# Reading an antibody interface on a zebrafish C2orf76 homolog

Our target is the UPF0538 protein C2orf76 homolog from Danio rerio: MMCDRAVLTVRLVRSFEHRNFKPLVFKDVNLDQTVDEFISFVKQDISVRAGLPPPFRKFDYDTLKIIHQAHGAKTNELVMSLEDDEKLILREGCRLRACGVANETELAFFKMTDYIKFKADPHSEW

Our starting binder is an antibody Fv: VH: QVQLQESGPGLVKPSQTLSLTCSFSGFSSSISDLSFGWIRQPSGKGLEWLAHISPNDVKHYNPSLKSRLTISKDTSKNQVSLKITSVTAADTAVYFCARESSFYYTFGSWGQGTLVTVSS VL: DIQMTQSTSSLSASVGDRVTITCRASQSIGSRLNWYQQKPGKAVKLLIYWAAHLHSGVPSRFSGSGSGTDYTLTISSLQQEDFATYFCQQFRSGSWTFGQGTKLEIK

Co-folded model of the target and the binder:
Amino acid sequence: MMCDRAVLTVRLVRSFEHRNFKPLVFKDVNLDQTVDEFISFVKQDISVRAGLPPPFRKFDYDTLKIIHQAHGAKTNELVMSLEDDEKLILREGCRLRACGVANETELAFFKMTDYIKFKADPHSEW
Amino acid sequence: QVQLQESGPGLVKPSQTLSLTCSFSGFSSSISDLSFGWIRQPSGKGLEWLAHISPNDVKHYNPSLKSRLTISKDTSKNQVSLKITSVTAADTAVYFCARESSFYYTFGSWGQGTLVTVSS
Amino acid sequence: DIQMTQSTSSLSASVGDRVTITCRASQSIGSRLNWYQQKPGKAVKLLIYWAAHLHSGVPSRFSGSGSGTDYTLTISSLQQEDFATYFCQQFRSGSWTFGQGTKLEIK
């Protein structure tokens, strides 16, 4: 199949510390597009998406990471693992399929500078 | 702790192909999972990025040099290579390899560099 | 492609001075900017990544700031070991470019 139609879930992460996120579902996603193209598409979609609160609409998301569930849910987890960034963060210039994105993949969409800060002191405000 | 060592010919004649190799040691995972880049510096001048290669074989090249550059990995030898075709005196420089953090887009570990001179 | 300009090629300063080095991108790069230090005979060192984040082991007197097209590296109290050449580097869109470098010299 030359053009796979994929369904992806994109979790907009407004804040790691406060677990302020919103999941969005994208249908008919072409996995042979680049990460850059998909980021642009998602940002364009959220700029005009009905029902999305303004704080989520006006945030400068720049990074996608594959969300892998740990085997067995231990708690109501969450945004994503803080591990395996080398494998799970989608690199600009890479095509989604080549970066490991498949049908029904879940992605976190966040600001890298917030992620770096959170990793250095992963204190939850919960 | 990653250690990087560039190896090159030292002297290359104009119009020939320059071949560079970077050898790695001191890492806990296969280089197939790592990202690498090549940077050069002509004498008395600034740094010029040449190319990078990522774990999923995504390659990017400096657009001004793209037609002349080839980057590759050899995971069995723990080596990354760069070839530059049709060299001229303008390709005289110190050549560095560097390990790149693919998620930060940083060159966090650099080799010491190897001088290549293009001269007849 | 995105050009990076460090308008100052050389700075003279004394130990203890506050020094600021600037870098301008030809278009907005969204904080996708790193700073490196180069000394003769030494491996190049990463100082700052993503515009403002200090790399592990880098002294706290180094800091980065900026957004959009304009970025700065600041050394709050210059030390003898800080005399070096400093490069900014952008990494937007898979094509990396360095600034020309700013050489920081002892006065």
């Amino acid at each position: 199949m030359m053009c796979d139609r994929a369904v992806l879930t994109v979790r907009l992460v407004r804040s790691f510390e406060h677990r302020n996120f919103k999941p969005l579902v994208f249908k008919d996603v072409n996995l042979d597009q680049t990460v850059d193209e998909f980021i642009s598409f998602v940002k364009q979609d959220i700029s005009v998406r009905a029902g999305l609160p303004p704080p989520f609409r006006k945030f400068d998301y720049d990074t996608l990471k594959i969300i892998h569930q740990a085997h067995g849910a231990k708690t109501n987890e969450l945004v994503m693992s803080l591990e395996d960034d080398e494998k799970l963060i989608l690199r600009e210039g890479c095509r989604l399929r080549a970066c490991g994105v498949a049908n029904e993949t879940e992605l976190a969409f966040f600001k890298m500078t917030d992620y770096i800060k959170f990793k250095a002191d992963p204190h939850s405000e919960w | 702790q990653v250690q990087l060592q560039e190896s090159g010919p030292g002297l290359v004649k104009p119009s020939q192909t320059l071949s560079l190799t970077c050898s790695f040691s001191g890492f806990s995972s296969s280089i197939s999972d790592l990202s690498f880049g090549w940077i050069r510096q002509p004498s008395g001048k600034g740094l010029e990025w040449l190319a990078h290669i990522s774990p999923n074989d995504v390659k990017h090249y400096n657009p001004s040099l793209k037609s002349r550059l080839t980057i590759s990995k050899d995971t069995s030898k723990n080596q990354v290579s760069l070839k530059i075709t049709s060299v001229t005196a303008a390709d005289t420089a110190v050549y560095f390899c560097a390990r790149e953090s693919s998620f930060y887009y940083t060159f966090g570990s650099w080799g010491q560099g190897t001088l290549v001179t293009v001269s007849s | 492609d995105i050009q990076m300009t460090q308008s100052t090629s050389s700075l003279s300063a004394s130990v203890g001075d506050r020094v600021t080095i600037t870098c301008r991108a030809s278009q907005s790069i969204g904080s996708r900017l790193n700073w490196y230090q180069q000394k003769p005979g030494k491996a190049v060192k990463l100082l700052i990544y993503w515009a403002a984040h200090l790399h592990s082991g880098v002294p706290s007197r180094f800091s980065g700031s900026g957004s959009g097209t304009d970025y700065t590296l600041t050394i709050s109290s210059l030390q003898q070991e800080d005399f070096a050449t400093y490069f900014c580097q952008q990494f937007r869109s898979g094509s990396w470019t360095f600034g020309q470098g700013t050489k920081l010299e002892i006065k």

Every structure and binding change we discuss comes from computation, not from experiment. Binder residues carry H: or L: for the heavy or light chain, numbered sequentially along each, and target residues have no prefix.

The site has two faces. A charged stretch around E86, R91 and E92 meets the heavy chain and L:R32, while a helix bearing M112, T113 and I116 meets mostly aromatic side chains.

## The heavy-chain loops and the charged stretch

We begin with H to Y at position H:52, S to Y at H:102, F to N at H:103 and W to H at L:50. The first three original residues graze R91, E86 and K119, respectively, and the tryptophan covers M112, T113 and I116. With these mutations, predicted binding stays about the same. The pose shifts, and H:Y52 and H:N103 hydrogen-bond to R91. H:Y102 reaches I116 but L:H50 keeps only T113, so gains may offset losses.

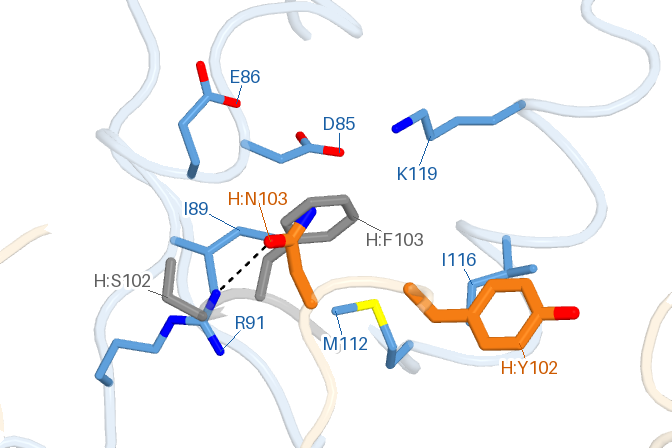
F to N at H:103 and S to Y at H:102 appear near R91 and I116, with old side chains gray, new ones orange and target residues blue. Here and below, any dashes link polar atoms that lie close in one sampled model; the text counts only contacts that most of the models share.

Next is V to E at position H:58, where valine rests on C94. Against the parent sequence, our best design so far, the variant has a slight predicted disadvantage. Glutamate still touches C94, but L:H53 loses T113 and L:S93 loses its backbone hydrogen bond to E92, which may be the cost.

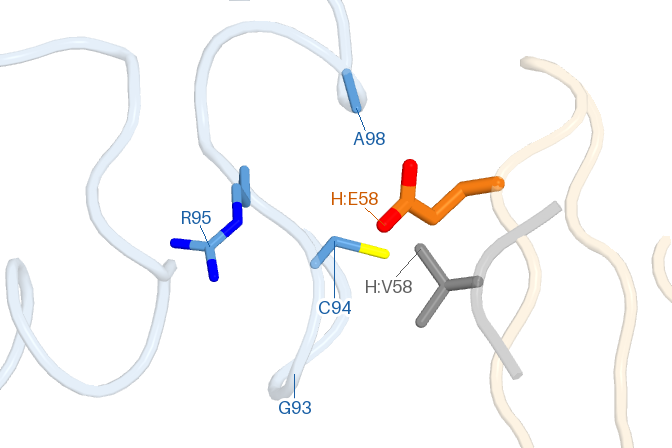
V to E at H:58 is shown beside C94 and A98.

Now take D to G at position H:33, H to D at H:60, S to G at H:102 and Y to R at H:104. H:D33 and H:S102 skim E86, H:H60 lies on G93, and H:Y104 on M112. The computed verdict is strongly destabilizing for binding. No reliable pose emerges, so contacts cannot tell us why.

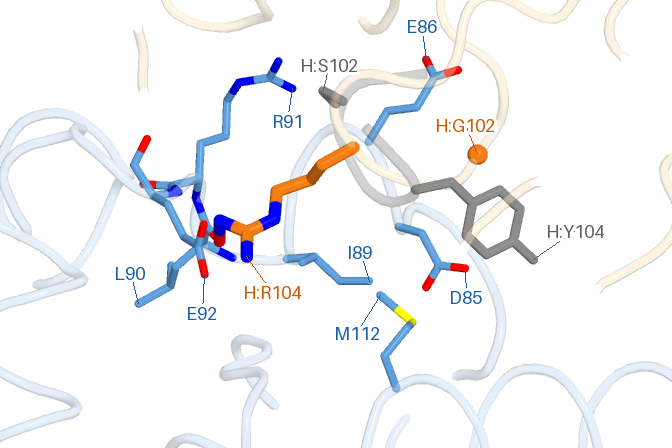
Y to R at H:104 and S to G at H:102 are shown with E86, R91 and M112.

Consider S to W at position H:102 alone, replacing that light touch on E86. The substitution is neutral for predicted affinity. Tryptophan packs against E86 and R91 and adds hydrogen bonds, but the salt bridges from H:R99 to E86 and L:R32 to E92 disappear, perhaps an even trade.

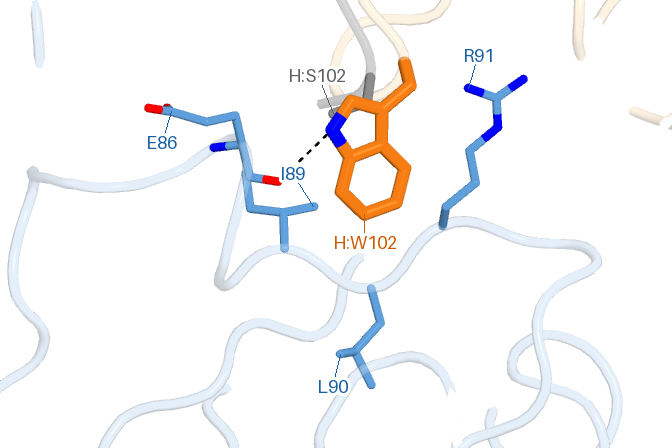
S to W at H:102 is shown with E86 and R91.

## The helix and the neighboring loop

We turn to H to F at position L:53, where histidine lies against T113 and I116. The modelled complex is likely tighter, and this variant becomes the parent sequence. Phenylalanine keeps both contacts and adds K117; a nonpolar ring plausibly suits isoleucine and the hydrocarbon stem of lysine. Elsewhere, H:D33 gains a salt bridge to K87, and H:H60 a hydrogen bond to the G93 backbone.

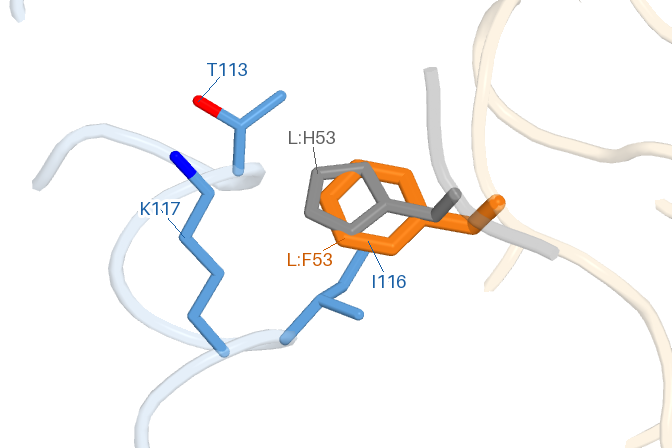
H to F at L:53 is shown with T113, I116 and K117.

The next variant combines E to Y at position H:100, F to M at H:103, Y to H at H:104 and R to N at L:92. In order, the old residues pair with R91, touch K119, touch M112 and brush E92. What this does to predicted binding is essentially nothing. In a shifted pose, H:Y100 hydrogen-bonds to E92 and H:M103 lies across D85, E86, I89 and R91, possibly compensating for the lost R91 salt bridge.

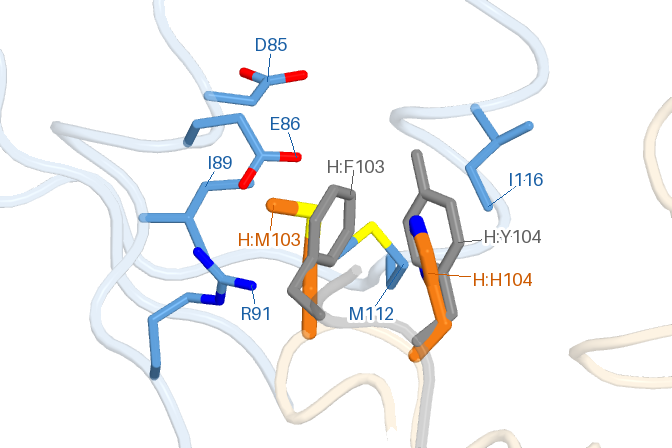
F to M at H:103 and Y to H at H:104 are shown near I89 and M112, with the old binder laid onto the new pose.

## Around E92 and G93

Take P to S at position H:55, H to S at H:60, S to G at H:102 and G to Y at L:94. Proline touches K87, histidine bonds to G93, and the other two make only glancing contacts. If these go in, binding is expected to weaken. L:Y94 hydrogen-bonds to the backbone from R91 to G93, but H:S60 lets go and L:R32 loses E92. Those losses may outweigh the new bonds.

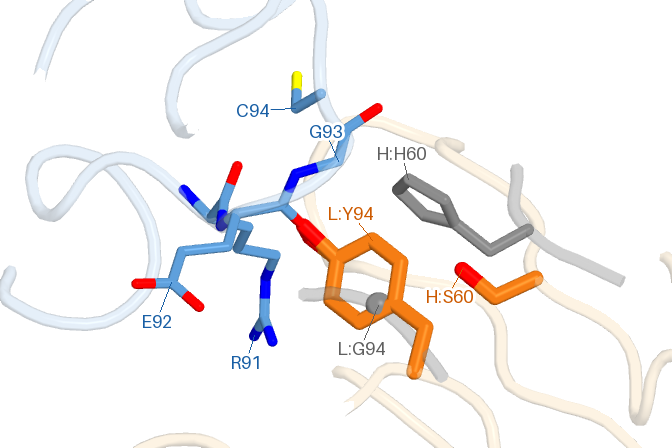
G to Y at L:94 and H to S at H:60 are shown with R91, E92 and G93.

Now come H to Q at position H:52, V to Y at H:58, Y to M at H:104 and Y to W at L:49. The old residues meet R91 (faintly), A98, M112 and I116, respectively. The predicted advantage goes to the parent sequence. H:Y58 bonds to the G93 and C94 backbone, while H:M104 leaves M112 for I89 and R91. Uncovering M112 may hurt, though no mutation is isolated here.

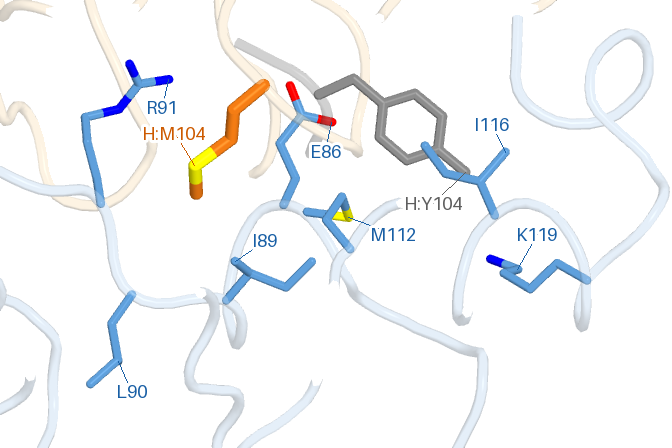
Y to M at H:104 is shown with I89, R91 and M112.

What about S to Y at position L:93, where serine hydrogen-bonds to D36 and, through its backbone, to E92? The computed verdict is neutral for binding. Tyrosine leans on D36 and keeps the backbone bond, which suggests a tolerant position.

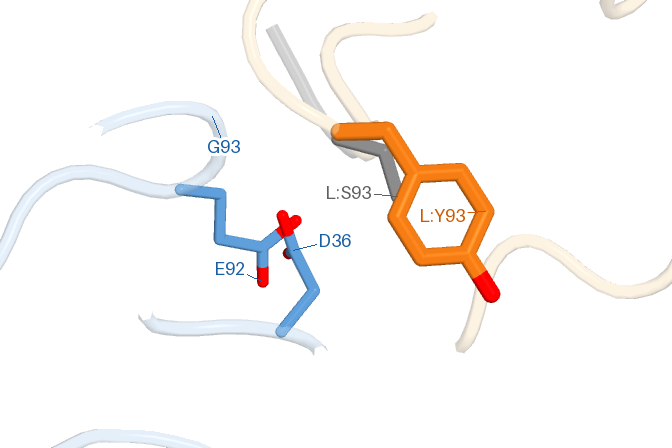
S to Y at L:93 is shown with D36 and E92.

## Across the two faces

We next combine S to T at position H:29, V to E at H:58, F to P at H:103 and S to N at L:93. H:S29 has no stable contact, H:V58 touches A98, H:F103 touches K119, and L:S93 bonds to D36 and E92. The substitutions leave predicted affinity about level. H:E58 meets C94, H:P103 meets D85 and I89, and L:N93 keeps the E92 bond. Losing the salt bridge between H:D33 and K87 may cancel any gain.

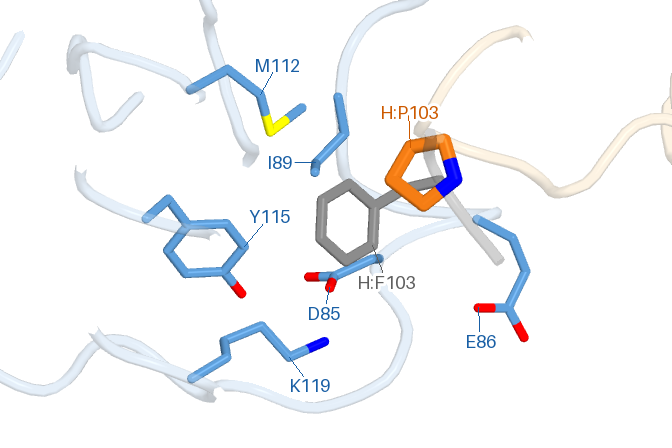
F to P at H:103 is shown with D85, I89 and K119.

Another set is S to D at position H:54, E to H at H:100, W to V at L:50 and G to S at L:94. Glutamate pairs with R91, tryptophan covers M112 and I116, and the others hardly reach the target. The modelled complex is likely far looser. H:D54 takes over the R91 salt bridge and L:V50 retains both helix contacts, but L:R32 loses E92. Rearranged charges and a smaller hydrophobic surface could both contribute.

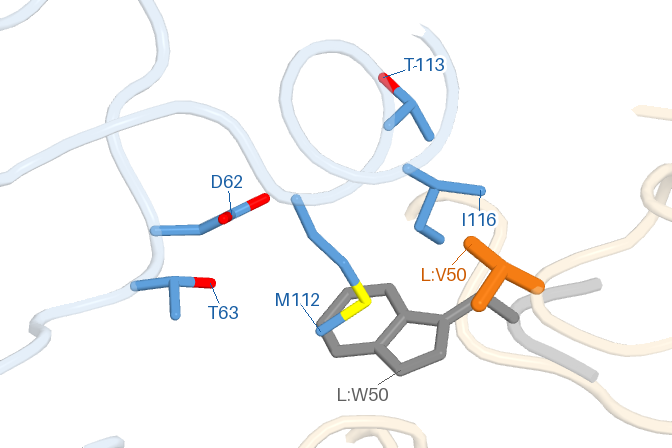
W to V at L:50 is shown with M112, T113 and I116.

Then there is W to F at position L:96, which has no lasting target contact. What this does to predicted binding is improve it, and the mutation joins the parent sequence. Phenylalanine makes no lasting contact either. H:V58 picks up C94, but the contacts do not really explain the gain.

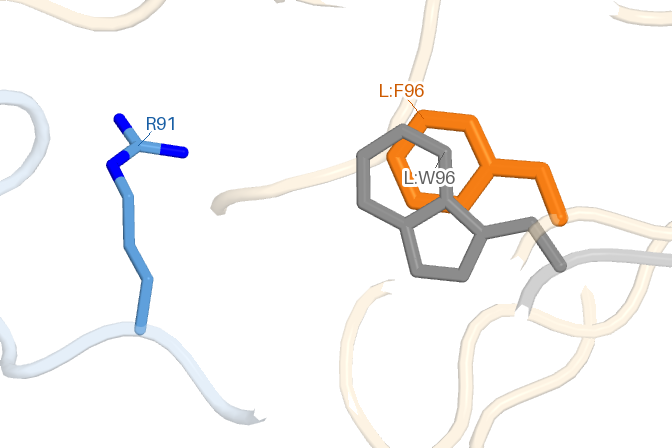
W to F at L:96 is shown with R91.

Consider Y to D at position H:105, where tyrosine lies on R91 and hydrogen-bonds to the E92 backbone. If aspartate is introduced, binding is expected to stay about the same. It forms a salt bridge with R91, apparently a fair exchange for the ring's contacts.

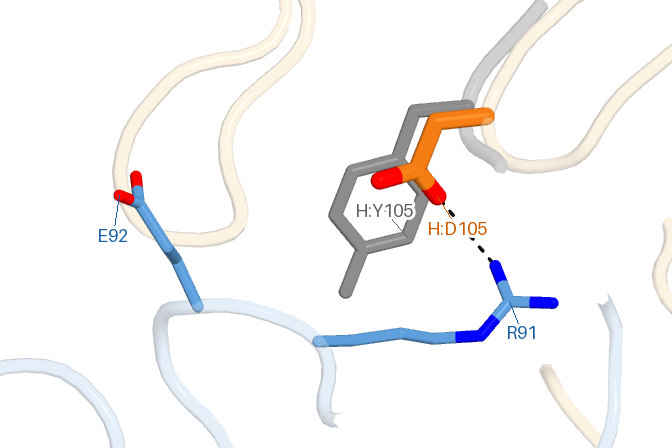
Y to D at H:105 is shown with R91 and E92.

Now take P to L at position H:55, V to E at H:58, F to P at H:103 and S to G at L:93. In this parent sequence, proline touches E86 and K87, valine C94 and A98, phenylalanine the helix from M112 to K119, and serine D36 and E92. The predicted advantage goes to the variant, and all four mutations are kept. H:L55 retains E86, H:E58 both its neighbors and L:G93 the E92 bond, while H:P103 settles on D85, E86 and I89. H:H52 also bonds to R91. H:E58 and H:P103 appeared earlier in a neutral set, so context may matter, and no single mutation earns the credit.

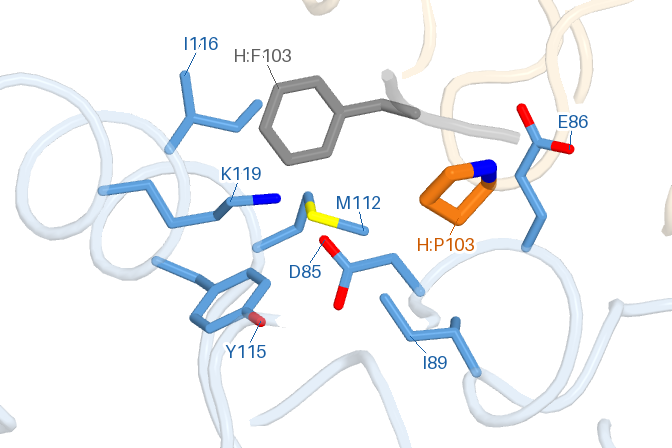
F to P at H:103 is shown with D85, E86, I89 and M112.

## The whole interface

That last variant is the best overall, predicted to bind far better than the start: VH: QVQLQESGPGLVKPSQTLSLTCSFSGFSSSISDLSFGWIRQPSGKGLEWLAHISLNDEKHYNPSLKSRLTISKDTSKNQVSLKITSVTAADTAVYFCARESSPYYTFGSWGQGTLVTVSS VL: DIQMTQSTSSLSASVGDRVTITCRASQSIGSRLNWYQQKPGKAVKLLIYWAAFLHSGVPSRFSGSGSGTDYTLTISSLQQEDFATYFCQQFRGGSFTFGQGTKLEIK

It carries H:L55, H:E58, H:P103, L:F53, L:G93 and L:F96.

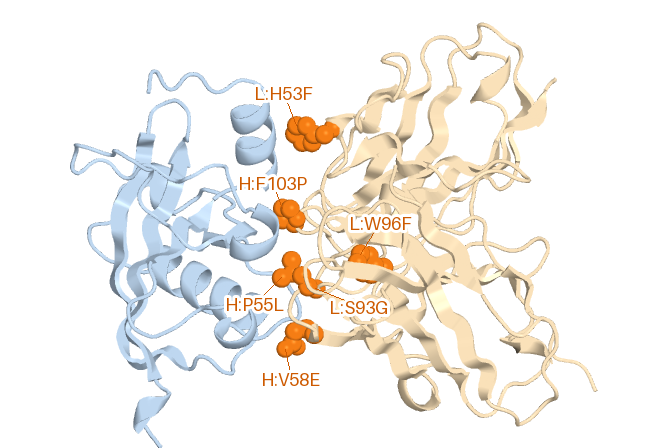
The final complex shows the target in pale blue and the binder in pale orange, with side chains that differ from the start as orange spheres.

So what does this target want? On the helix, the predictions favor aromatic cover from L:Y49, L:W50, L:F53 and H:Y104, with phenylalanine preferred to histidine at L:53. Away from direct contact, they prefer phenylalanine to tryptophan at L:96.

On the loop, the favored design pairs opposite charges, H:E100 with R91 and L:R32 with E92, although each bridge is also lost in a neutral variant. H:H60 and H:Y105 supply hydrogen bonds to the target backbone, while L:93 bonds through its own backbone and accepts varied side chains.

The predictions caution against replacing H:H60 while putting glycine at H:102, and against shrinking L:W50 while removing the H:E100 charge, though both warnings come from larger sets of mutations. They also give little reward for new contacts made at the expense of existing ones.